Sequential edits to a nanobody designed against a Pseudomonadota toxin

The target is a toxin from Pseudomonadota, possibly a single domain of it.

Target sequence: MLELLVRPRARRDLKEIWRYTVQQWGAAQADQYLYDLDREIQELLKFPELGTPYEHVRAGYRRLHVKRHLVFYRRDGQRLEIVRVLHDAMDVKSHL

Starting nanobody (VHH), numbered sequentially along the chain: EVQLVESGGGLVQAGGSLRLSCVASGIDFKNLNSAWYRQPPGNERDWVATISIYLAAYADSVKGRFTVSRDNAKNTLYLQMNSLEPEDTATYYCWDQQNKIWGQGTLVTVSS

Structure prediction before any mutation:
């Protein structure tokens, strides 16, 4: 199993998603959404190739689409690094 | 079978502290999003705090006073409650998001 590393910026992304989801739909929905994100991220530790390559914008990056968000990650040996978690409607190039 | 058992509740004076525990069996907390809820007498169950491997989050009414944590070696979820107020009186439940299961609850009574 790969070791998971979450960059500080990705942690902030997740906190903002939580805050927004609580504001819009309440804590129960935010819990479910965070659980769904976490479950898919845990699958990346088993199958790091689940996401699609994102080489055109950043060499070595992959992205996984989960609900309304894109999880950007890279593999570094036995570590899987979560780089950003961005809303699927954002201009991704300007935020990487 | 997944089972959650809360403990640590009791009677405490306003301004006091308690630490609640939730011990899991049949499941490994380190792979879970977990939460604490509370149900004041005669009221709905309200969210208190959530913990995952990414973050901890709190209801506004407890922010700064309560801290959620977990000890993976003991398969235990904790809620440290400081500066308790009478409105914190409730039955406290832990919640496992993966299996959609509640504990049986532990009663906290805060007296003035």
């Amino acid at each position: 199993m790969l070791e998971l590393l979450v960059r500080p910026r990705a942690r902030r992304d997740l906190k903002e998603i939580w805050r927004y989801t609580v504001q819009q739909w309440g804590a129960a929905q935010a819990d479910q959404y965070l659980y769904d994100l976490d479950r898919e991220i845990q699958e990346l530790l088993k199958f790091p190739e689940l996401g699609t390559p994102y080489e055109h914008v950043r060499a070595g990056y992959r992205r996984l689409h989960v609900k309304r968000h894109l999880v950007f990650y890279r593999r570094d040996g036995q570590r899987l690094e979560i780089v950003r978690v961005l809303h699927d409607a954002m201009d991704v190039k300007s935020h990487l | 079978e997944v089972q959650l058992v809360e403990s640590g509740g009791g009677l405490v004076q306003a301004g006091g502290s308690l630490r609640l525990s939730c011990v899991a069996s049949g499941i490994d907390f380190k792979n879970l999003n977990s939460a604490w809820y509370r149900q004041p007498p005669g009221n709905e169950r309200d969210w208190v705090a959530t913990i995952s491997i990414y973050l901890a989050a709190y209801a506004d009414s407890v922010k700064g006073r309560f801290t959620v944590s977990r000890d993976n070696a003991k398969n235990t979820l904790y809620l440290q409650m400081n500066s308790l107020e009478p409105e914190d009186t409730a039955t406290y439940y832990c919640w496992d998001q993966q299996n959609k299961i509640w504990g049986q609850g532990t009663l906290v009574t805060v007296s003035s």

All structures and outcomes described here are computed, and none has been confirmed by experiment.

Candidate 1 carries Ile53→Pro in CDR2. The starting design, which is the first incumbent, cannot be placed reliably on the target, so Ile53 has no assignable contacts. The prediction for this edit reads as a probable loss in affinity. The proline variant's placement is also uncertain, leaving no contacts to explain the difference, and Ile53 stays.

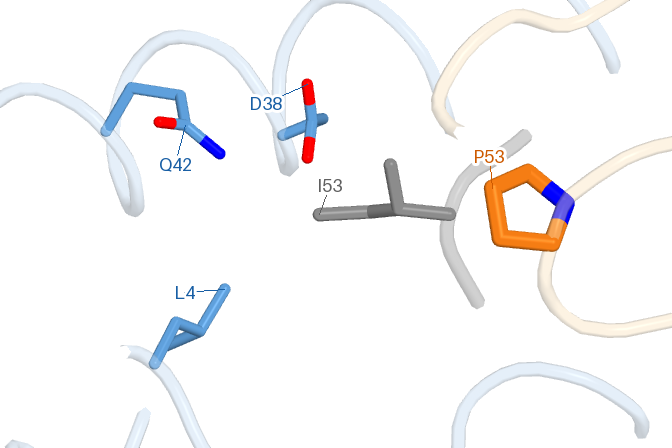
Ile53→Pro, with the old side chain in gray, the new one in orange, and target Leu4, Asp38 and Gln42 in blue. Throughout, dashed lines are the polar contacts of just the one model drawn; some don't hold up in repeat predictions, and the text doesn't count them.

Candidate 2 carries Gln97→Val in CDR3, where the glutamine likewise has no defined partners. For this edit, the model expects binding to rise. The nanobody now adopts a credible pose, with Val97 resting against target Asp31 and Tyr35. A compact nonpolar side chain probably suits the tyrosine ring better than a flexible amide does. This candidate becomes the incumbent.

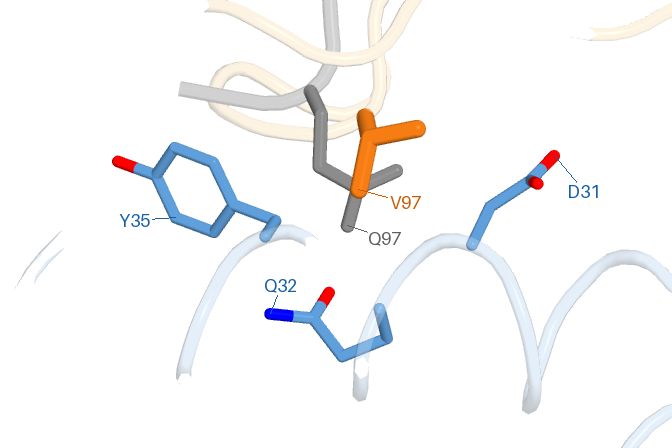
Gln97→Val beside target Asp31, Gln32 and Tyr35.

Candidate 3 makes the neighbouring edit Gln98→Ile, replacing a residue that lies against target Tyr35. The variant's predicted grip is looser than the incumbent's. Ile98 still meets Tyr35 and binder Ile53 gains a contact with target Asp38, but binder Asn33 loses its contact with Tyr35. The branched side chain may shift how the loops sit on this helix. Gln98 is retained.

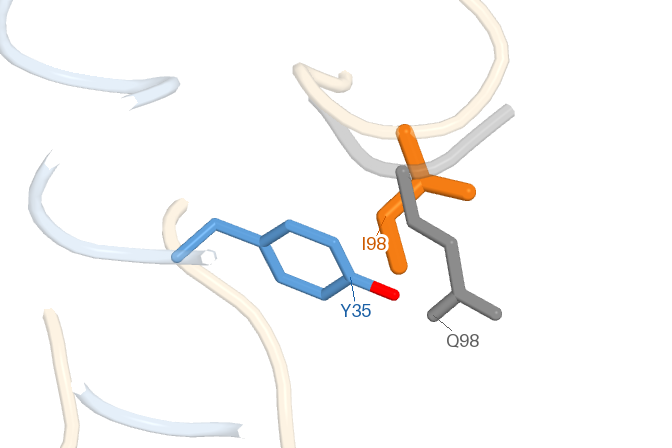
Gln98→Ile beside target Tyr35.

Candidate 4 carries Tyr54→Trp in CDR2. Tyr54 nestles among target Val6, Leu14, Leu34 and Asp38, hydrogen-bonds to Asp38, and uses its backbone to bond to target Arg11. The computed result points to a loss in affinity. With tryptophan, the model no longer settles on a binding mode. The larger indole, which lacks the tyrosine hydroxyl, may fit this partly polar site poorly, and the edit is dropped.

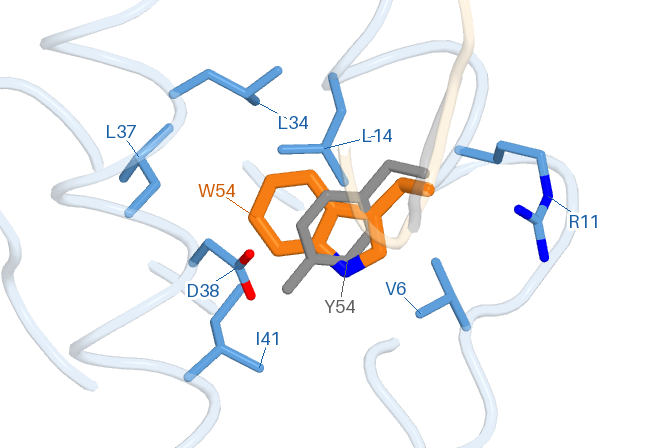
Tyr54→Trp among target Val6, Arg11, Leu14, Leu34 and Asp38.

Candidate 5 carries Ser52→Tyr, at a CDR2 serine that only grazes target Leu34. Here the model expects binding to fall sharply. No dependable complex emerges, which suggests that there is too little room for an aromatic ring despite the serine's sparse contact. The incumbent stands.

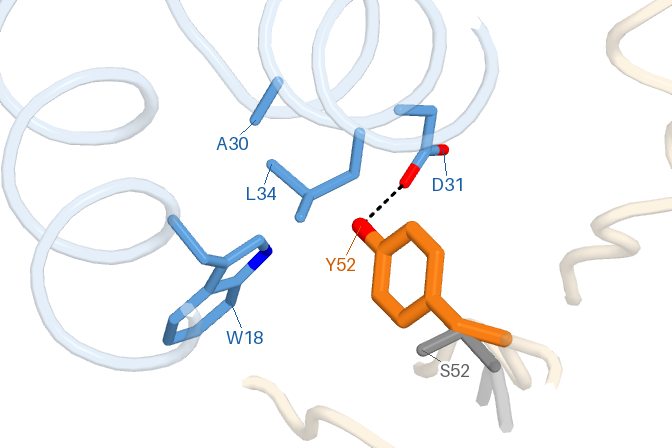
Ser52→Tyr near target Trp18, Ala30, Asp31 and Leu34.

Candidate 6 carries Leu55→Val in CDR2, where the leucine presses against target Lys15, Trp18 and Leu34. The variant's modelled hold on the target is far looser than before, and its position becomes uncertain. Valine is shorter and branches close to the backbone, so it probably cannot span these residues as leucine does. The edit is discarded.

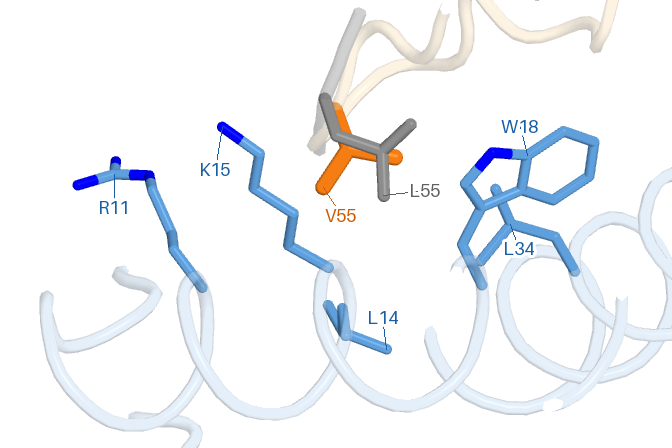
Leu55→Val with target Leu14, Lys15, Trp18 and Leu34.

Candidate 7 carries Asn33→Arg in CDR1. Asn33 hydrogen-bonds to the backbone of target Asp31 and contacts target Leu34 and Tyr35. The prediction indicates a large loss in affinity. The arginine variant has no trustworthy pose; a long, charged side chain is plausibly hard to accommodate against the leucine and tyrosine, even with acidic residues nearby. The incumbent is unchanged.

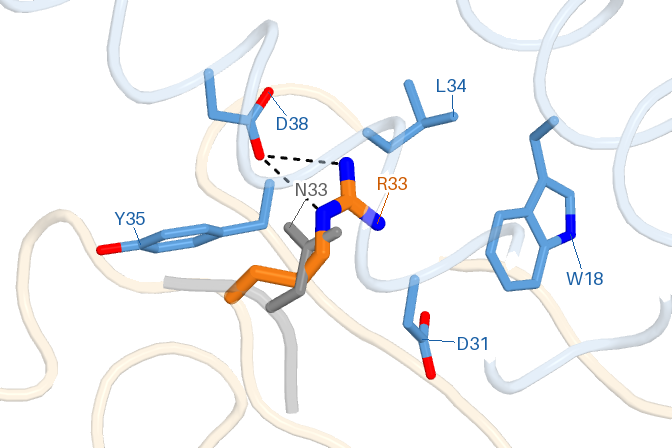
Asn33→Arg with target Asp31, Leu34, Tyr35 and Asp38.

Candidate 8 carries Ser52→Leu, again replacing the serine at the edge of target Leu34. Binding is expected to fall. The model cannot position this variant with confidence. Since both an aliphatic and an aromatic replacement do worse, position 52 seems to need a small residue, or perhaps the serine hydroxyl itself, and Ser52 is kept.

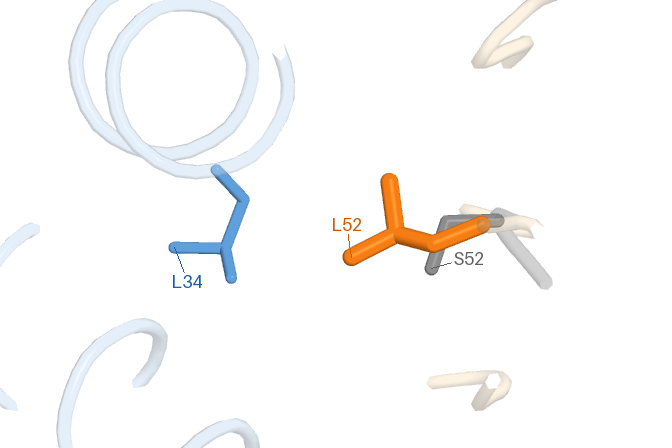
Ser52→Leu beside target Leu34.

Candidate 9 carries Asn31→Lys in CDR1, where the asparagine makes marginal contact with target Asp38. The predicted grip is about as tight as before. Lys31 also only brushes Asp38, with no salt bridge in the model, so the position is probably too peripheral for an opposite charge to help. The incumbent keeps Asn31.

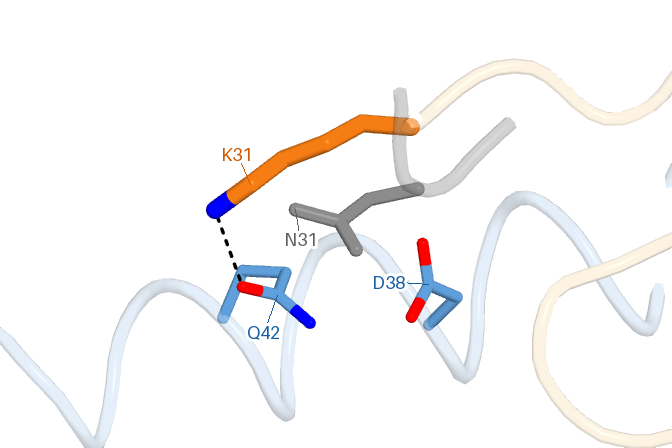
Asn31→Lys near target Asp38 and Gln42.

Candidate 10 carries Leu55→Tyr, at the leucine that bridges target Lys15, Trp18 and Leu34. The calculation suggests no real difference in affinity. Tyr55 keeps those partners and reaches target Leu14, while the backbone of binder Ala56 gains a hydrogen bond to Lys15. The cost of placing a hydroxyl in largely nonpolar surroundings may offset the added contacts. The edit is not carried forward.

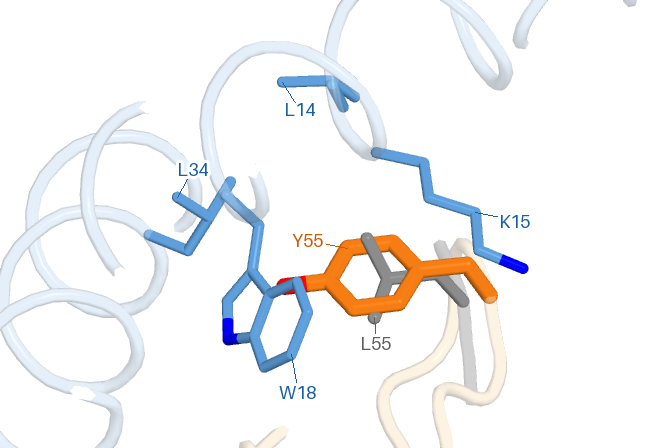
Leu55→Tyr with target Leu14, Lys15, Trp18 and Leu34.

Candidate 11 carries Asn33→Ile, replacing the amide that bonds to the target backbone at Asp31 and lies against target Leu34 and Tyr35. The model expects binding to strengthen. Ile33 gives up the hydrogen bond and fits against Asp31, Leu34 and Tyr35. Taken with the arginine result, this suggests that a medium-sized hydrophobic group is worth more here than a polar interaction. The incumbent becomes Asn33→Ile + Gln97→Val.

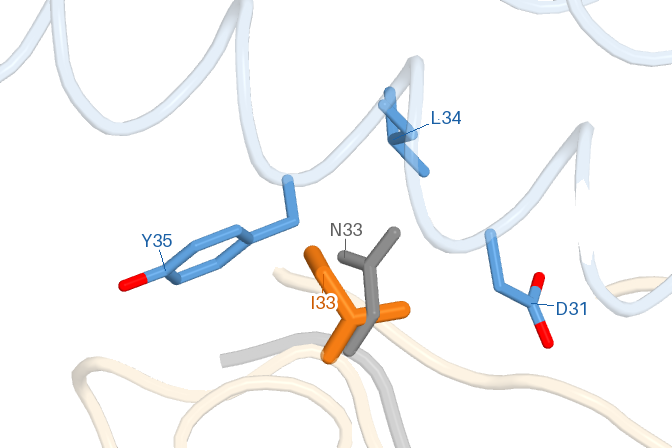
Asn33→Ile beside target Asp31, Leu34 and Tyr35.

Candidate 12 carries Val97→Ser, at the valine seated on target Asp31 and Tyr35. The variant's computed grip is much looser than the incumbent's. Ser97 makes only glancing contact with target Gln32 and Tyr35. Valine thus outperforms both a longer and a smaller polar residue, which points to its nonpolar surface, more than small size alone, as the useful feature. Val97 stays.

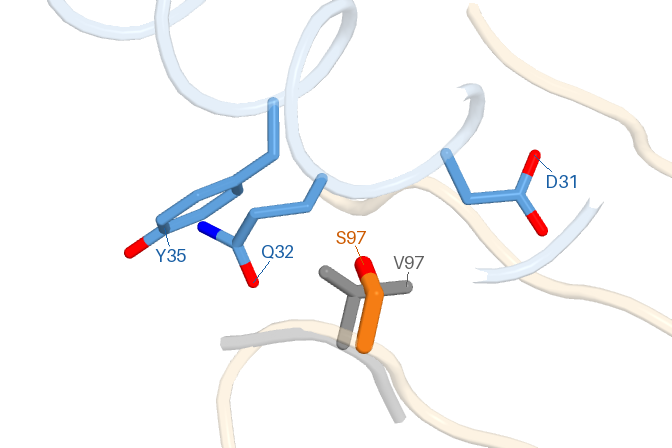
Val97→Ser beside target Asp31, Gln32 and Tyr35.

Candidate 13 carries Leu55→Phe, exchanging the leucine that contacts target Lys15, Trp18 and Leu34. The prediction reads as a large gain in affinity. Phe55 adds target Leu14 to those partners and the backbone of binder Ala56 bonds to Lys15, although binder Tyr54 loses a contact with target Ile41. The ring probably fills the hydrophobic space between the target helices more completely. Tyrosine reaches the same residues without a gain, consistent with a penalty for its hydroxyl, though that candidate also lacks Ile33. Phe55 joins the incumbent.

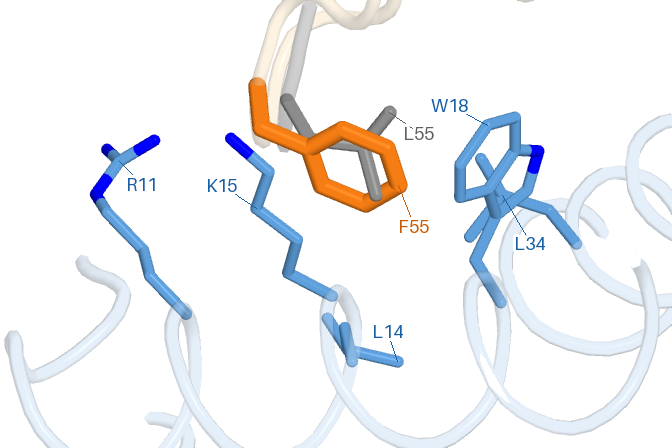
Leu55→Phe with target Leu14, Lys15, Trp18 and Leu34.

Candidate 14 carries Thr50→Lys in CDR2, where the threonine both touches and hydrogen-bonds to target Asp31. For this edit, binding is expected to drop steeply. Lys50 forms a salt bridge with Asp31 and leans on target Trp18, and binder Tyr54 regains target Ile41. However, binder Trp47 parts from target Ala27, binder Val97 parts from target Tyr35, and binder Lys63 comes close to the like-charged target Arg19. The long lysine appears to displace the nanobody at a cost the salt bridge cannot repay. Thr50 is retained.

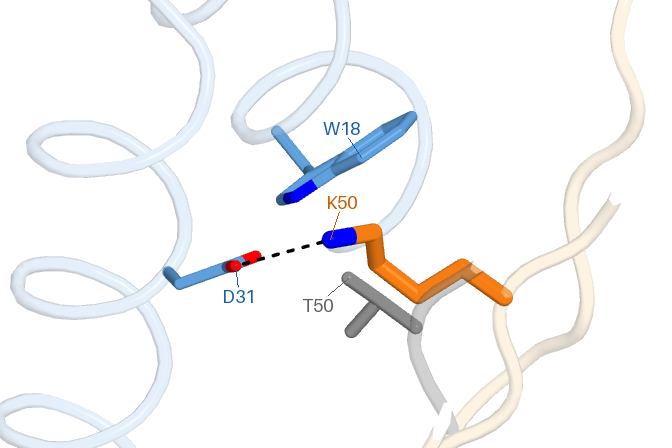
Thr50→Lys beside target Trp18 and Asp31.

Candidate 15 carries Phe55→Asp, replacing the ring that sits among target Leu14, Lys15, Trp18 and Leu34. The variant's predicted hold is far weaker, and no reliable binding mode remains. A short carboxylate presumably leaves the hydrophobic space unfilled and is costly to bury, even beside Lys15. Phe55 stays.

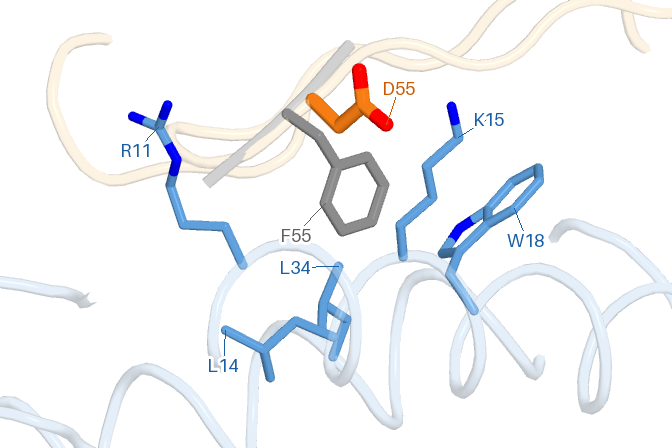
Phe55→Asp with target Arg11, Leu14, Lys15, Trp18 and Leu34.

Candidate 16 applies Tyr54→Trp to an incumbent that now includes Ile33 and Phe55. Tyr54 still contacts target Val6, Leu14, Leu34 and Asp38, with hydrogen bonds to Asp38 and, through its backbone, Arg11. The computed result is a large loss in affinity. Trp54 keeps Val6, Leu14 and the Arg11 bond and reaches target Leu4, but it loses Leu34 and Asp38, and the bond from binder Ala56 to target Lys15 disappears. Tryptophan does worse in both backgrounds, probably because tyrosine's size and hydroxyl match this site. The edit is dropped.

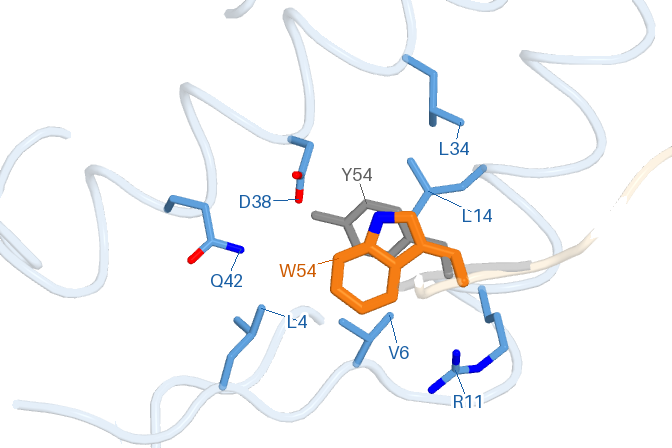
Tyr54→Trp among target Leu4, Val6, Arg11, Leu14, Leu34 and Asp38.

The best design overall is candidate 13, Asn33→Ile + Leu55→Phe + Gln97→Val. It has a confidently modelled interface and is predicted to bind far better than the starting nanobody.

Final sequence: EVQLVESGGGLVQAGGSLRLSCVASGIDFKNLISAWYRQPPGNERDWVATISIYFAAYADSVKGRFTVSRDNAKNTLYLQMNSLEPEDTATYYCWDVQNKIWGQGTLVTVSS

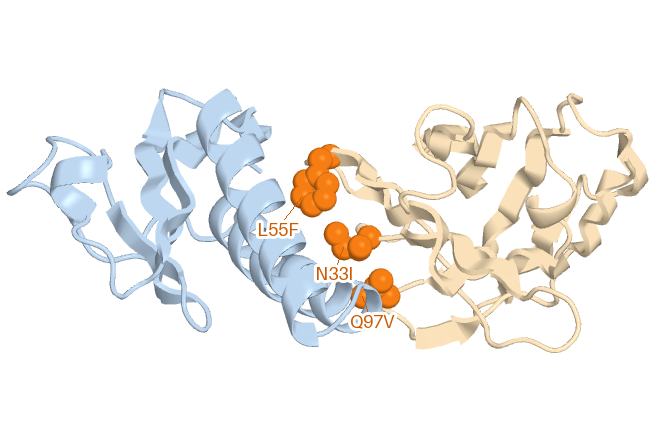
The whole final complex, with the target in pale blue, the nanobody in pale orange, and the side chains that differ from the start as orange spheres.

The predictions favor a binder that covers the nonpolar surface of the target's helices with closely sized side chains, with CDR2 carrying much of the interface. They prefer phenylalanine at binder position 55, against target Leu14, Lys15, Trp18 and Leu34, and tyrosine at position 54, where hydrophobic contact combines with a hydrogen bond to target Asp38. Around target Asp31 and Tyr35, they favor branched hydrophobic residues: isoleucine at binder position 33 and valine at 97. Small polar residues are preferred at binder positions 50 and 52, and glutamine over isoleucine at 98. In the final model, further support comes from binder Trp47 and Ala57 on target Trp18, from binder Lys100 bonding to target Gln32, and from CDR2 backbone bonds to target Arg11 and Lys15.

The predictions disfavor bulk at binder position 52, proline at 53, tryptophan at 54, short side chains at 55 and polar ones at 97. They also give no support to adding a charge simply because an opposite one lies nearby: lysine at binder position 31 makes no real difference, while arginine at 33, lysine at 50 and aspartate at 55 each bring a large predicted loss in binding.